The target is rubrerythrin from Desulfovibrionales.

Target sequence: MAGIFTAGDIVEAAIQVETKGESFYKRVAGKAANEQVRDLFLYLGGEEIKHRETFQGLLQRVGQFELPAWSTDQEYQEYLESLVESHILFGDGLGDTILTHMQSEAEALRFAMGFEKDTILFFMEMRELVPESEKRFVQECIEEESDHLRKLRTMLKLYKKI

Starting minibinder sequence: MNETDVLYIRALAERIARRPYSYPVLEQLAQYLAMRVELFDRLPDGDEEDPLYVVTVEFIPDGGPGQGRMVVRFPDGSVIEIESIPPQ

This is the structural model for those sequences.
Amino acid sequence: MAGIFTAGDIVEAAIQVETKGESFYKRVAGKAANEQVRDLFLYLGGEEIKHRETFQGLLQRVGQFELPAWSTDQEYQEYLESLVESHILFGDGLGDTILTHMQSEAEALRFAMGFEKDTILFFMEMRELVPESEKRFVQECIEEESDHLRKLRTMLKLYKKI
Amino acid sequence: MNETDVLYIRALAERIARRPYSYPVLEQLAQYLAMRVELFDRLPDGDEEDPLYVVTVEFIPDGGPGQGRMVVRFPDGSVIEIESIPPQ
């Protein structure tokens, strides 16, 4: 991971999170035997596409990002690099290893819930960095990811009953 | 939180431990990790009868002026402790 991180890089990383999320949901939908689980995964993948488009528009509109008051440029870069690397879909080998060895729809649902939680946290940090005029769009994505988490939890409970 | 959540938090703490950070960066990382623990505790995704796993994250300003450490304690009793680097 070599590169110069700016405040705008967190929005670019969010675009990559949504792209990886879409790929994840497409992959697990292709493996799902239960039609309700498959349909949920396909729906969630479509939602990731919408979120990616939102952030692409945000990146085009925003020319400057404010640094947090606690940081120098170098300190902010170190922090952002650590946040990006902390997301489950960016971590080397862990996300790919789990996907490769995933043996049940319950495992896929649990991993998806972890992904949604990580994404919520990432978007909460991004919300603090974007201009006031853009915060509402990020907040809407946070609320949608929270709804996704609720849907996944409900499906896991229903799946276990069957 | 569930066992999978604990594993993710451990992996993150271990990653943070691999490189040195200044006091402000380490403090902010500790805050982020504590927020992750809080979110995972509020939204459990396991069986209702499963044991609840507890992870704690603390930032302790000690070791001299402008120094501190992050301490992460896991259910198995293990601890990851990370000291800030001194200012240059």
């Amino acid at each position: 991971m070599a590169g110069i991180f700016t405040a705008g890089d967190i929005v670019e990383a969010a675009i990559q999170v949504e792209t990886k999320g879409e790929s994840f949901y497409k992959r697990v939908a292709g493996k799902a035997a239960n039609e309700q689980v498959r349909d949920l995964f396909l729906y969630l993948g479509g939602e990731e596409i919408k979120h990616r488009e939102t952030f692409q528009g945000l990146l085009q509109r925003v020319g400057q990002f404010e640094l947090p008051a606690w940081s120098t440029d170098q300190e902010y870069q170190e922090y952002l690099e650590s946040l990006v690397e902390s997301h489950i879909l960016f971590g080397d080998g862990l996300g790919d290893t789990i996907l490769t060895h995933m043996q049940s729809e319950a495992e896929a649902l649990r991993f998806a819930m972890g992904f949604e939680k990580d994404t919520i946290l990432f978007f909460m940090e991004m919300r603090e960095l974007v201009p006031e005029s853009e915060k509402r769009f990020v907040q809407e994505c946070i609320e949608e990811e929270s709804d996704h988490l609720r849907k996944l939890r409900t499906m896991l409970k229903l799946y276990k009953k069957i | 939180m569930n066992e999978t959540d604990v594993l993710y938090i451990r992996a993150l703490a271990e990653r943070i431990a691999r490189r040195p950070y200044s006091y402000p960066v380490l403090e902010q990382l500790a805050q982020y990790l504590a927020m992750r623990v809080e979110l995972f505790d509020r939204l459990p995704d396991g069986d209702e009868e499963d044991p609840l796993y507890v992870v704690t994250v603390e930032f302790i300003p000690d070791g001299g002026p402008g120094q501190g450490r992050m301490v992460v304690r896991f259910p198995d009793g293990s601890v990851i402790e990370i000291e800030s680097i001194p200012p240059q």

Every structure and binding outcome here is a computed prediction, not a measurement.

## Candidate 1: Phe40

Binder Phe40, in helix 2, rests against target Lys117. What happens with alanine in place of Phe40?

Result: Predicted binding is much stronger, and the change is carried forward. Ala40 only grazes Lys117, but binder Tyr8 gains packing against target Phe115 and hydrogen bonds to the backbone of target Phe111 and Phe115. Removing the bulky ring probably lets helix 1 settle closer.

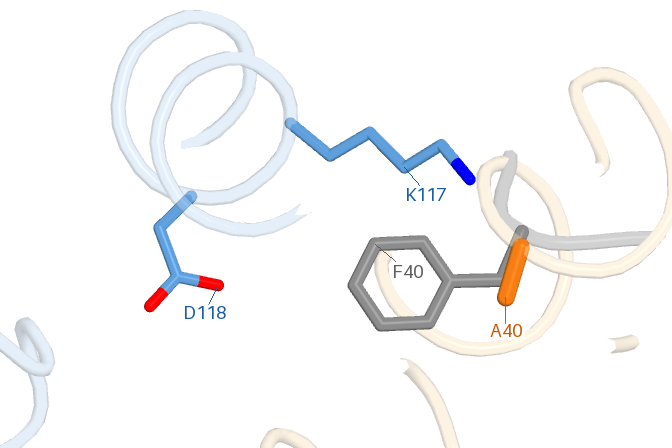
Alanine (orange) in place of binder Phe40 (gray), with target Lys117 and Asp118 (blue). Dashes in these pictures mark polar contacts in a single prediction; the text goes by what most predictions agree on, which may be fewer bonds.

## Candidate 2: Tyr8

Besides making those hydrogen bonds, binder Tyr8 in helix 1 contacts target Ile88, Phe111, Gly114, Phe115 and Asp118. How does methionine in place of Tyr8 compare with the best design so far?

Result: Predicted binding is about the same, so tyrosine stays. Met8 keeps contact only with Phe111 and Gly114. A flexible nonpolar side chain seems adequate here, even without the hydrogen bonds.

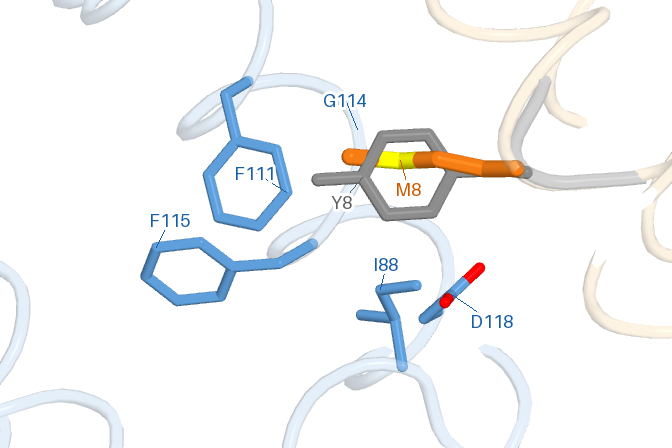
Methionine in place of Tyr8, with target Ile88, Phe111, Gly114, Phe115 and Asp118.

## Candidate 3: Leu7

Next door in helix 1, binder Leu7 leans on target Ile98. What does phenylalanine in place of Leu7 do?

Result: The change is expected to make little difference and is not kept. Phe7 meets the same Ile98, which apparently accepts either hydrophobic partner. Elsewhere, the backbone of binder Pro44 gains a hydrogen bond to target Arg153, while binder Arg15 loses a salt bridge to target Asp92.

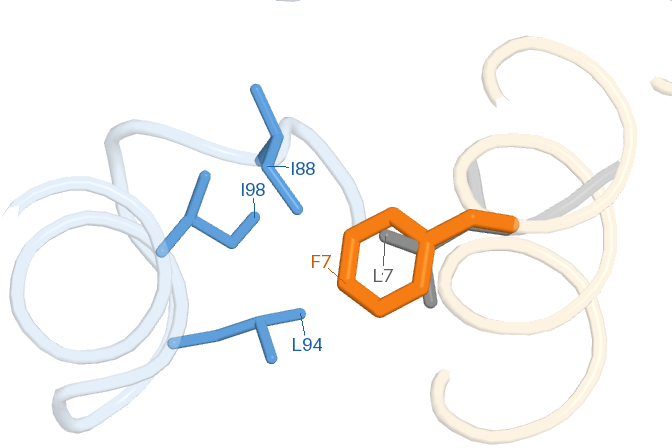
Phenylalanine in place of Leu7, with target Ile88, Leu94 and Ile98.

## Candidate 4: Ala40

In helix 2, binder Ala40 scarcely reaches target Lys117. What follows from leucine in place of Ala40?

Result: This is expected to hurt badly, and alanine stays. Leu40 presses against Lys117, but binder Tyr8 loses its packing against target Phe111 and Gly114, along with its hydrogen bond to Phe111. Like the original phenylalanine, leucine may prop the neighboring helix away from the target.

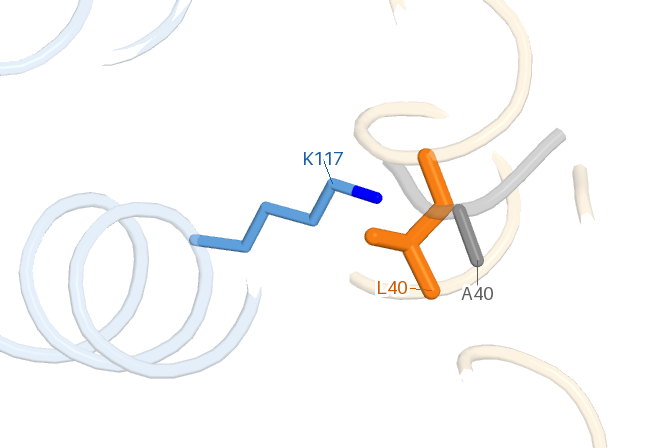
Leucine in place of Ala40, with target Lys117.

## Candidate 5: Tyr8

The ring of binder Tyr8 lies among target Ile88, Phe111, Gly114, Phe115 and Asp118. How does glutamate in place of Tyr8 fare?

Result: Predicted binding is weaker, so the change is dropped. Glu8 merely brushes target Arg110 and Gly114, and binder Arg15 and Arg18 lose their salt bridges to target Asp92. Burying a charge is costly, which may be why this largely nonpolar patch accepts tyrosine or methionine more readily.

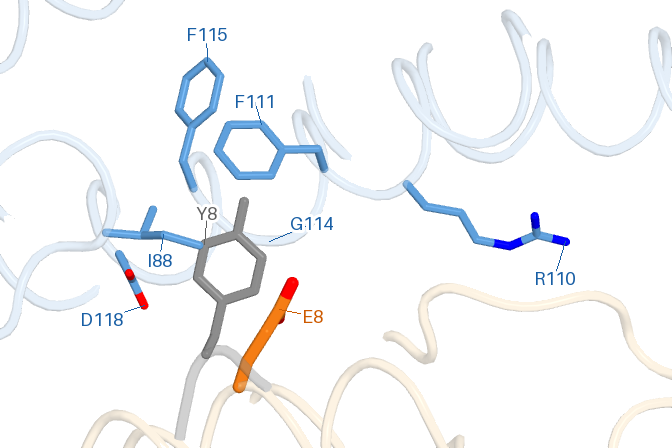
Glutamate in place of Tyr8, with target Ile88, Arg110, Phe111, Gly114, Phe115 and Asp118.

## Candidate 6: Tyr21

Binder Tyr21, in the loop between the helices, touches target Ser82 and hydrogen-bonds to it. Does leucine in place of Tyr21 matter?

Result: Predicted binding hardly moves, and tyrosine stays. Leu21 cannot make that bond and only skims Ser82, suggesting the bond contributes little. Binder Val25 gains contact with target Glu78, while binder Arg15 and Gln28 lose polar links to target Asp92 and Trp70, respectively.

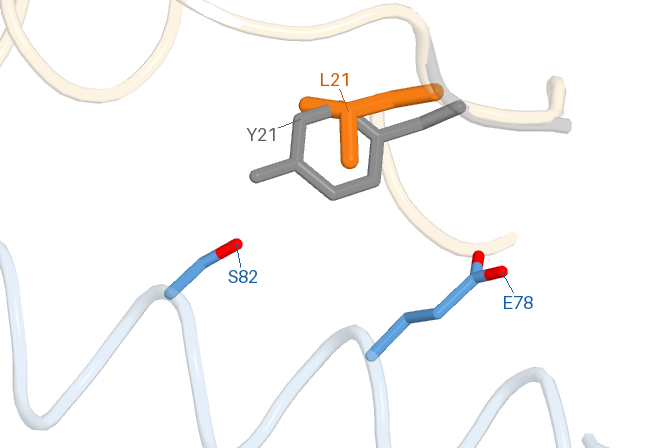
Leucine in place of Tyr21, with target Glu78 and Ser82.

## Candidate 7: Arg18

From helix 1, binder Arg18 lies against target Asp92 and forms a salt bridge with it. What about lysine in place of Arg18?

Result: The change is expected neither to help nor to hurt, and arginine stays. Lys18 preserves the salt bridge, so either positive side chain appears to serve.

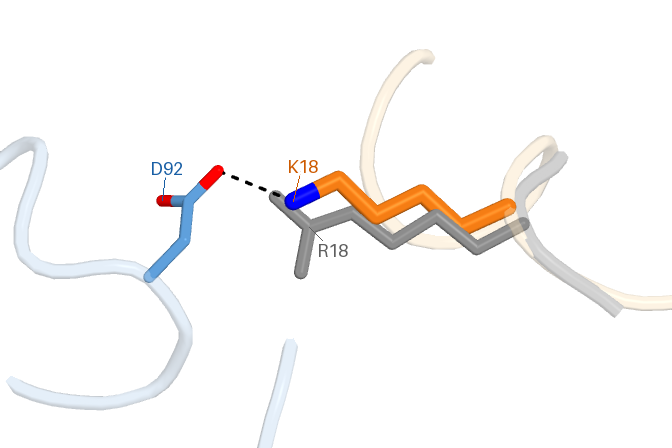
Lysine in place of Arg18, with target Asp92.

## Candidate 8: Val25

Binder Val25, early in helix 2, sits against target Glu75 and Tyr79. What is the effect of arginine in place of Val25?

Result: It is expected to hurt and is set aside. Arg25 keeps both contacts and adds target Tyr76, but binder Pro24 and Gln28 lose their hold on target Trp70. The long side chain probably displaces its neighbors, outweighing any attraction to Glu75.

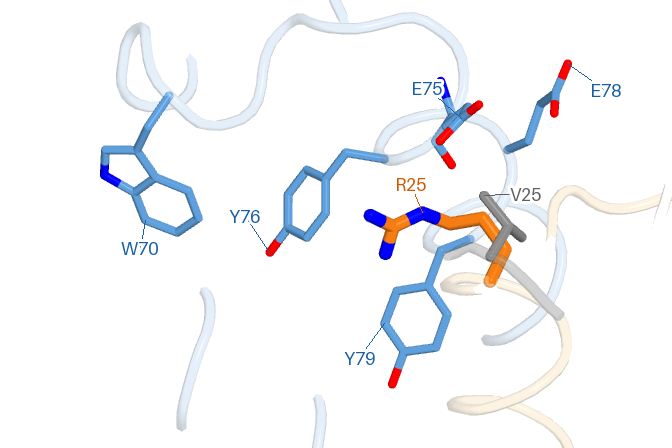
Arginine in place of Val25, with target Trp70, Glu75, Tyr76, Glu78 and Tyr79.

## Candidate 9: Arg19

Binder Arg19, in the connecting loop, forms salt bridges with target Glu81 and Glu85. Where does lysine in place of Arg19 leave the design?

Result: Predicted binding is level with the best design so far, which stands. Lys19 makes only faint contact with the glutamates, and binder Arg15 loses its bridge to target Asp92. These charge pairs may add little, perhaps because water competes for them.

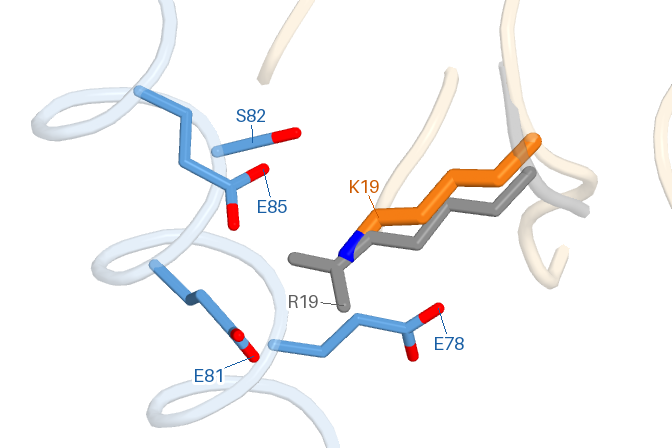
Lysine in place of Arg19, with target Glu78, Glu81, Ser82 and Glu85.

## Candidate 10: Leu39

In helix 2, binder Leu39 nestles against target Leu121. What comes of tyrosine in place of Leu39?

Result: Leucine stays, because predicted binding is weaker with tyrosine. Tyr39 meets target Ile120 instead, and binder Arg36 loses its hydrogen bond to the backbone of target Gly114. The longer, rigid ring seems a poor fit for the space beside Leu121.

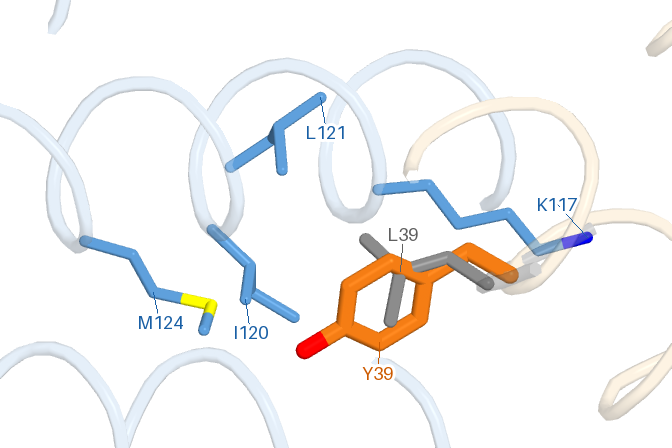
Tyrosine in place of Leu39, with target Lys117, Ile120, Leu121 and Met124.

## Candidate 11: Ala40

Binder Ala40 has just a glancing contact with target Lys117. How does the interface respond to tyrosine in place of Ala40?

Result: Predicted binding is far weaker, and the change is discarded. Tyr40 lies against Lys117, while binder Tyr8 loses its backbone hydrogen bonds and its packing against target Phe115. Phenylalanine, leucine and tyrosine all point to a size limit. Since Met8 manages without those bonds, their loss probably signals a broader problem in how the helices sit.

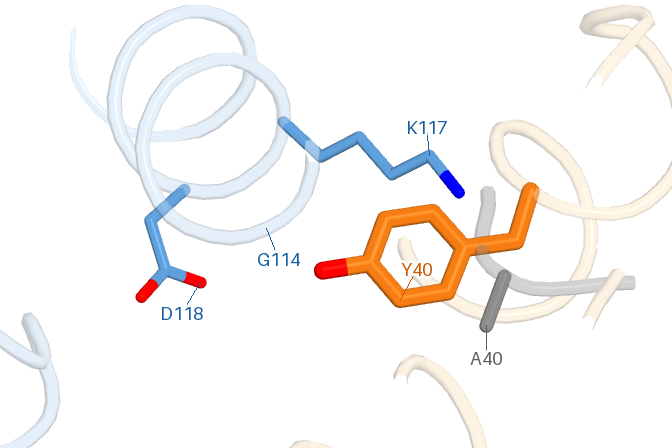
Tyrosine in place of Ala40, with target Gly114, Lys117 and Asp118.

## Candidate 12: Arg15

Binder Arg15, in helix 1, hydrogen-bonds to the target backbone at Ser86 and His87, touches target Ser86 and Gly91, and pairs with target Asp92. What happens with threonine in place of Arg15?

Result: Predicted binding is essentially unchanged, and arginine stays. Thr15 simply rests on target Glu85 and Ser86. The contacts do not explain why losing the polar network costs so little.

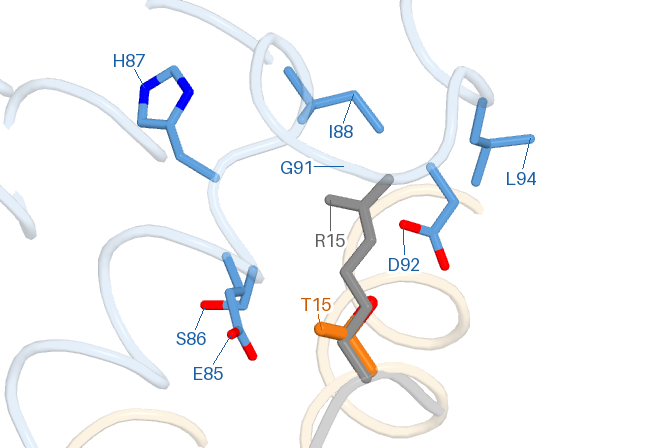
Threonine in place of Arg15, with target Glu85, Ser86, His87, Gly91 and Asp92.

## Candidate 13: Tyr32

Midway along helix 2, binder Tyr32 contacts target Leu83 and Leu121. What does tryptophan in place of Tyr32 bring?

Result: The change is expected to hurt and is not adopted. Trp32 reaches both leucines, but binder Tyr8 loses its packing against target Ile88 and Phe115 and its hydrogen bond to Phe115. The larger ring may shift how helix 1 meets the target.

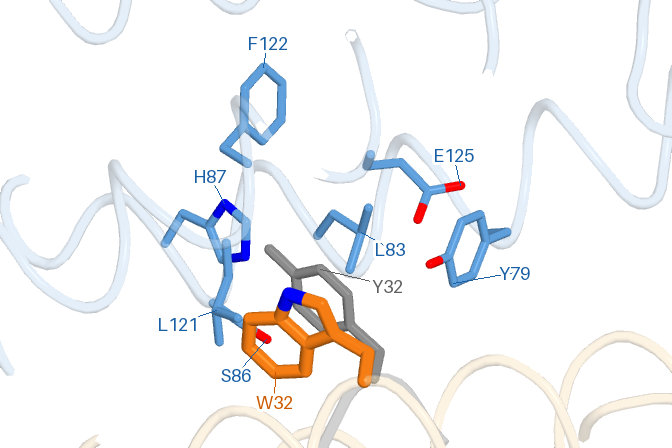
Tryptophan in place of Tyr32, with target residues including Leu83, Leu121 and Phe122.

## Candidate 14: Ser22

Binder Ser22, in the loop before helix 2, lightly brushes target Glu75. How does aspartate in place of Ser22 fare?

Result: Predicted binding is much weaker, so serine stays. The binder adopts a different pose, in which Asp22 has no consistent contact with the target. Repulsion from Glu75 and nearby acidic residues is a plausible cause, though the rearrangement leaves this uncertain.

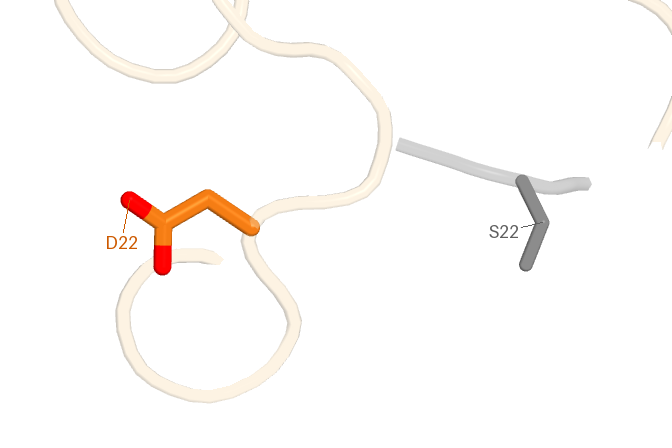
Aspartate in place of Ser22, with the old binder laid onto the new pose and no target residue near enough to draw.

## Candidate 15: Leu29

Binder Leu29, in helix 2, fits against target Tyr79 and Ser82. Does isoleucine in place of Leu29 make a difference?

Result: It is expected to hurt, and leucine stays. Ile29 keeps the same partners, yet binder Tyr8 loses packing against target Phe115 and Asp118, and binder Arg36 comes close to the similarly charged target Lys117. Isoleucine branches nearer the backbone, which may nudge the helices out of position.

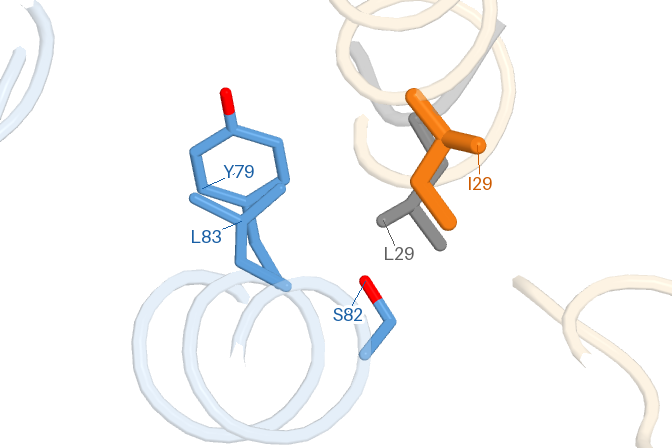
Isoleucine in place of Leu29, with target Tyr79, Ser82 and Leu83.

## Candidate 16: Leu12

In helix 1, binder Leu12 touches target Ser86. What follows from methionine in place of Leu12?

Result: Predicted binding is stronger, and the change is kept. Met12 touches the same Ser86, so the contacts offer no clear explanation. Its unbranched, flexible side chain may fit the space more comfortably.

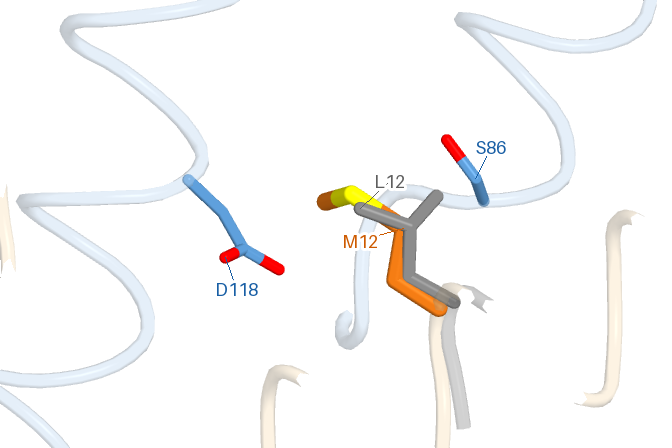
Methionine in place of Leu12, with target Ser86 and Asp118.

## The design and its interface

The best design overall is candidate 16, with alanine in place of Phe40 and methionine in place of Leu12. Its predicted binding is much stronger than that of the starting design, and its interface is modelled with confidence.

Final sequence: MNETDVLYIRAMAERIARRPYSYPVLEQLAQYLAMRVELADRLPDGDEEDPLYVVTVEFIPDGGPGQGRMVVRFPDGSVIEIESIPPQ

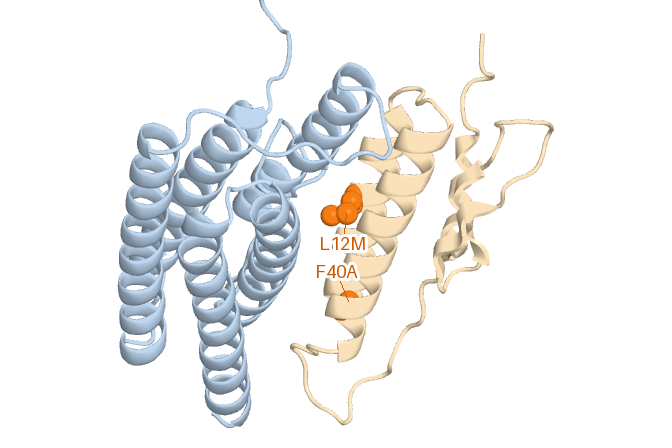
The final complex, with the target pale blue, the binder pale orange, and binder Ala40 and Met12 as orange spheres.

What does this target want from a binder? The predictions favor a closely seated pair of helices with well-fitted hydrophobic side chains. On binder helix 1, that means tyrosine or methionine at position 8, against target Phe111 and Gly114, and methionine at 12, against target Ser86. On helix 2, they favor Val25 and Leu29 against target Tyr79, Tyr32 and Leu39 against target Leu121, and a small residue, alanine, at 40.

Around this core, the final model pairs binder Asp5 and Asp45 with target Lys117, and binder Arg36 with target Asp118, although no candidate changes those positions. Binder positions 7, 15, 18, 19 and 21 each tolerate the one alternative tried.

Above all, the predictions favor avoiding bulk at binder position 40 and aspartate at 22. They also count against glutamate at 8, arginine at 25, isoleucine at 29, tryptophan at 32 and tyrosine at 39. A side chain that keeps or adds contacts of its own can still weaken predicted binding, apparently by disturbing the fit elsewhere.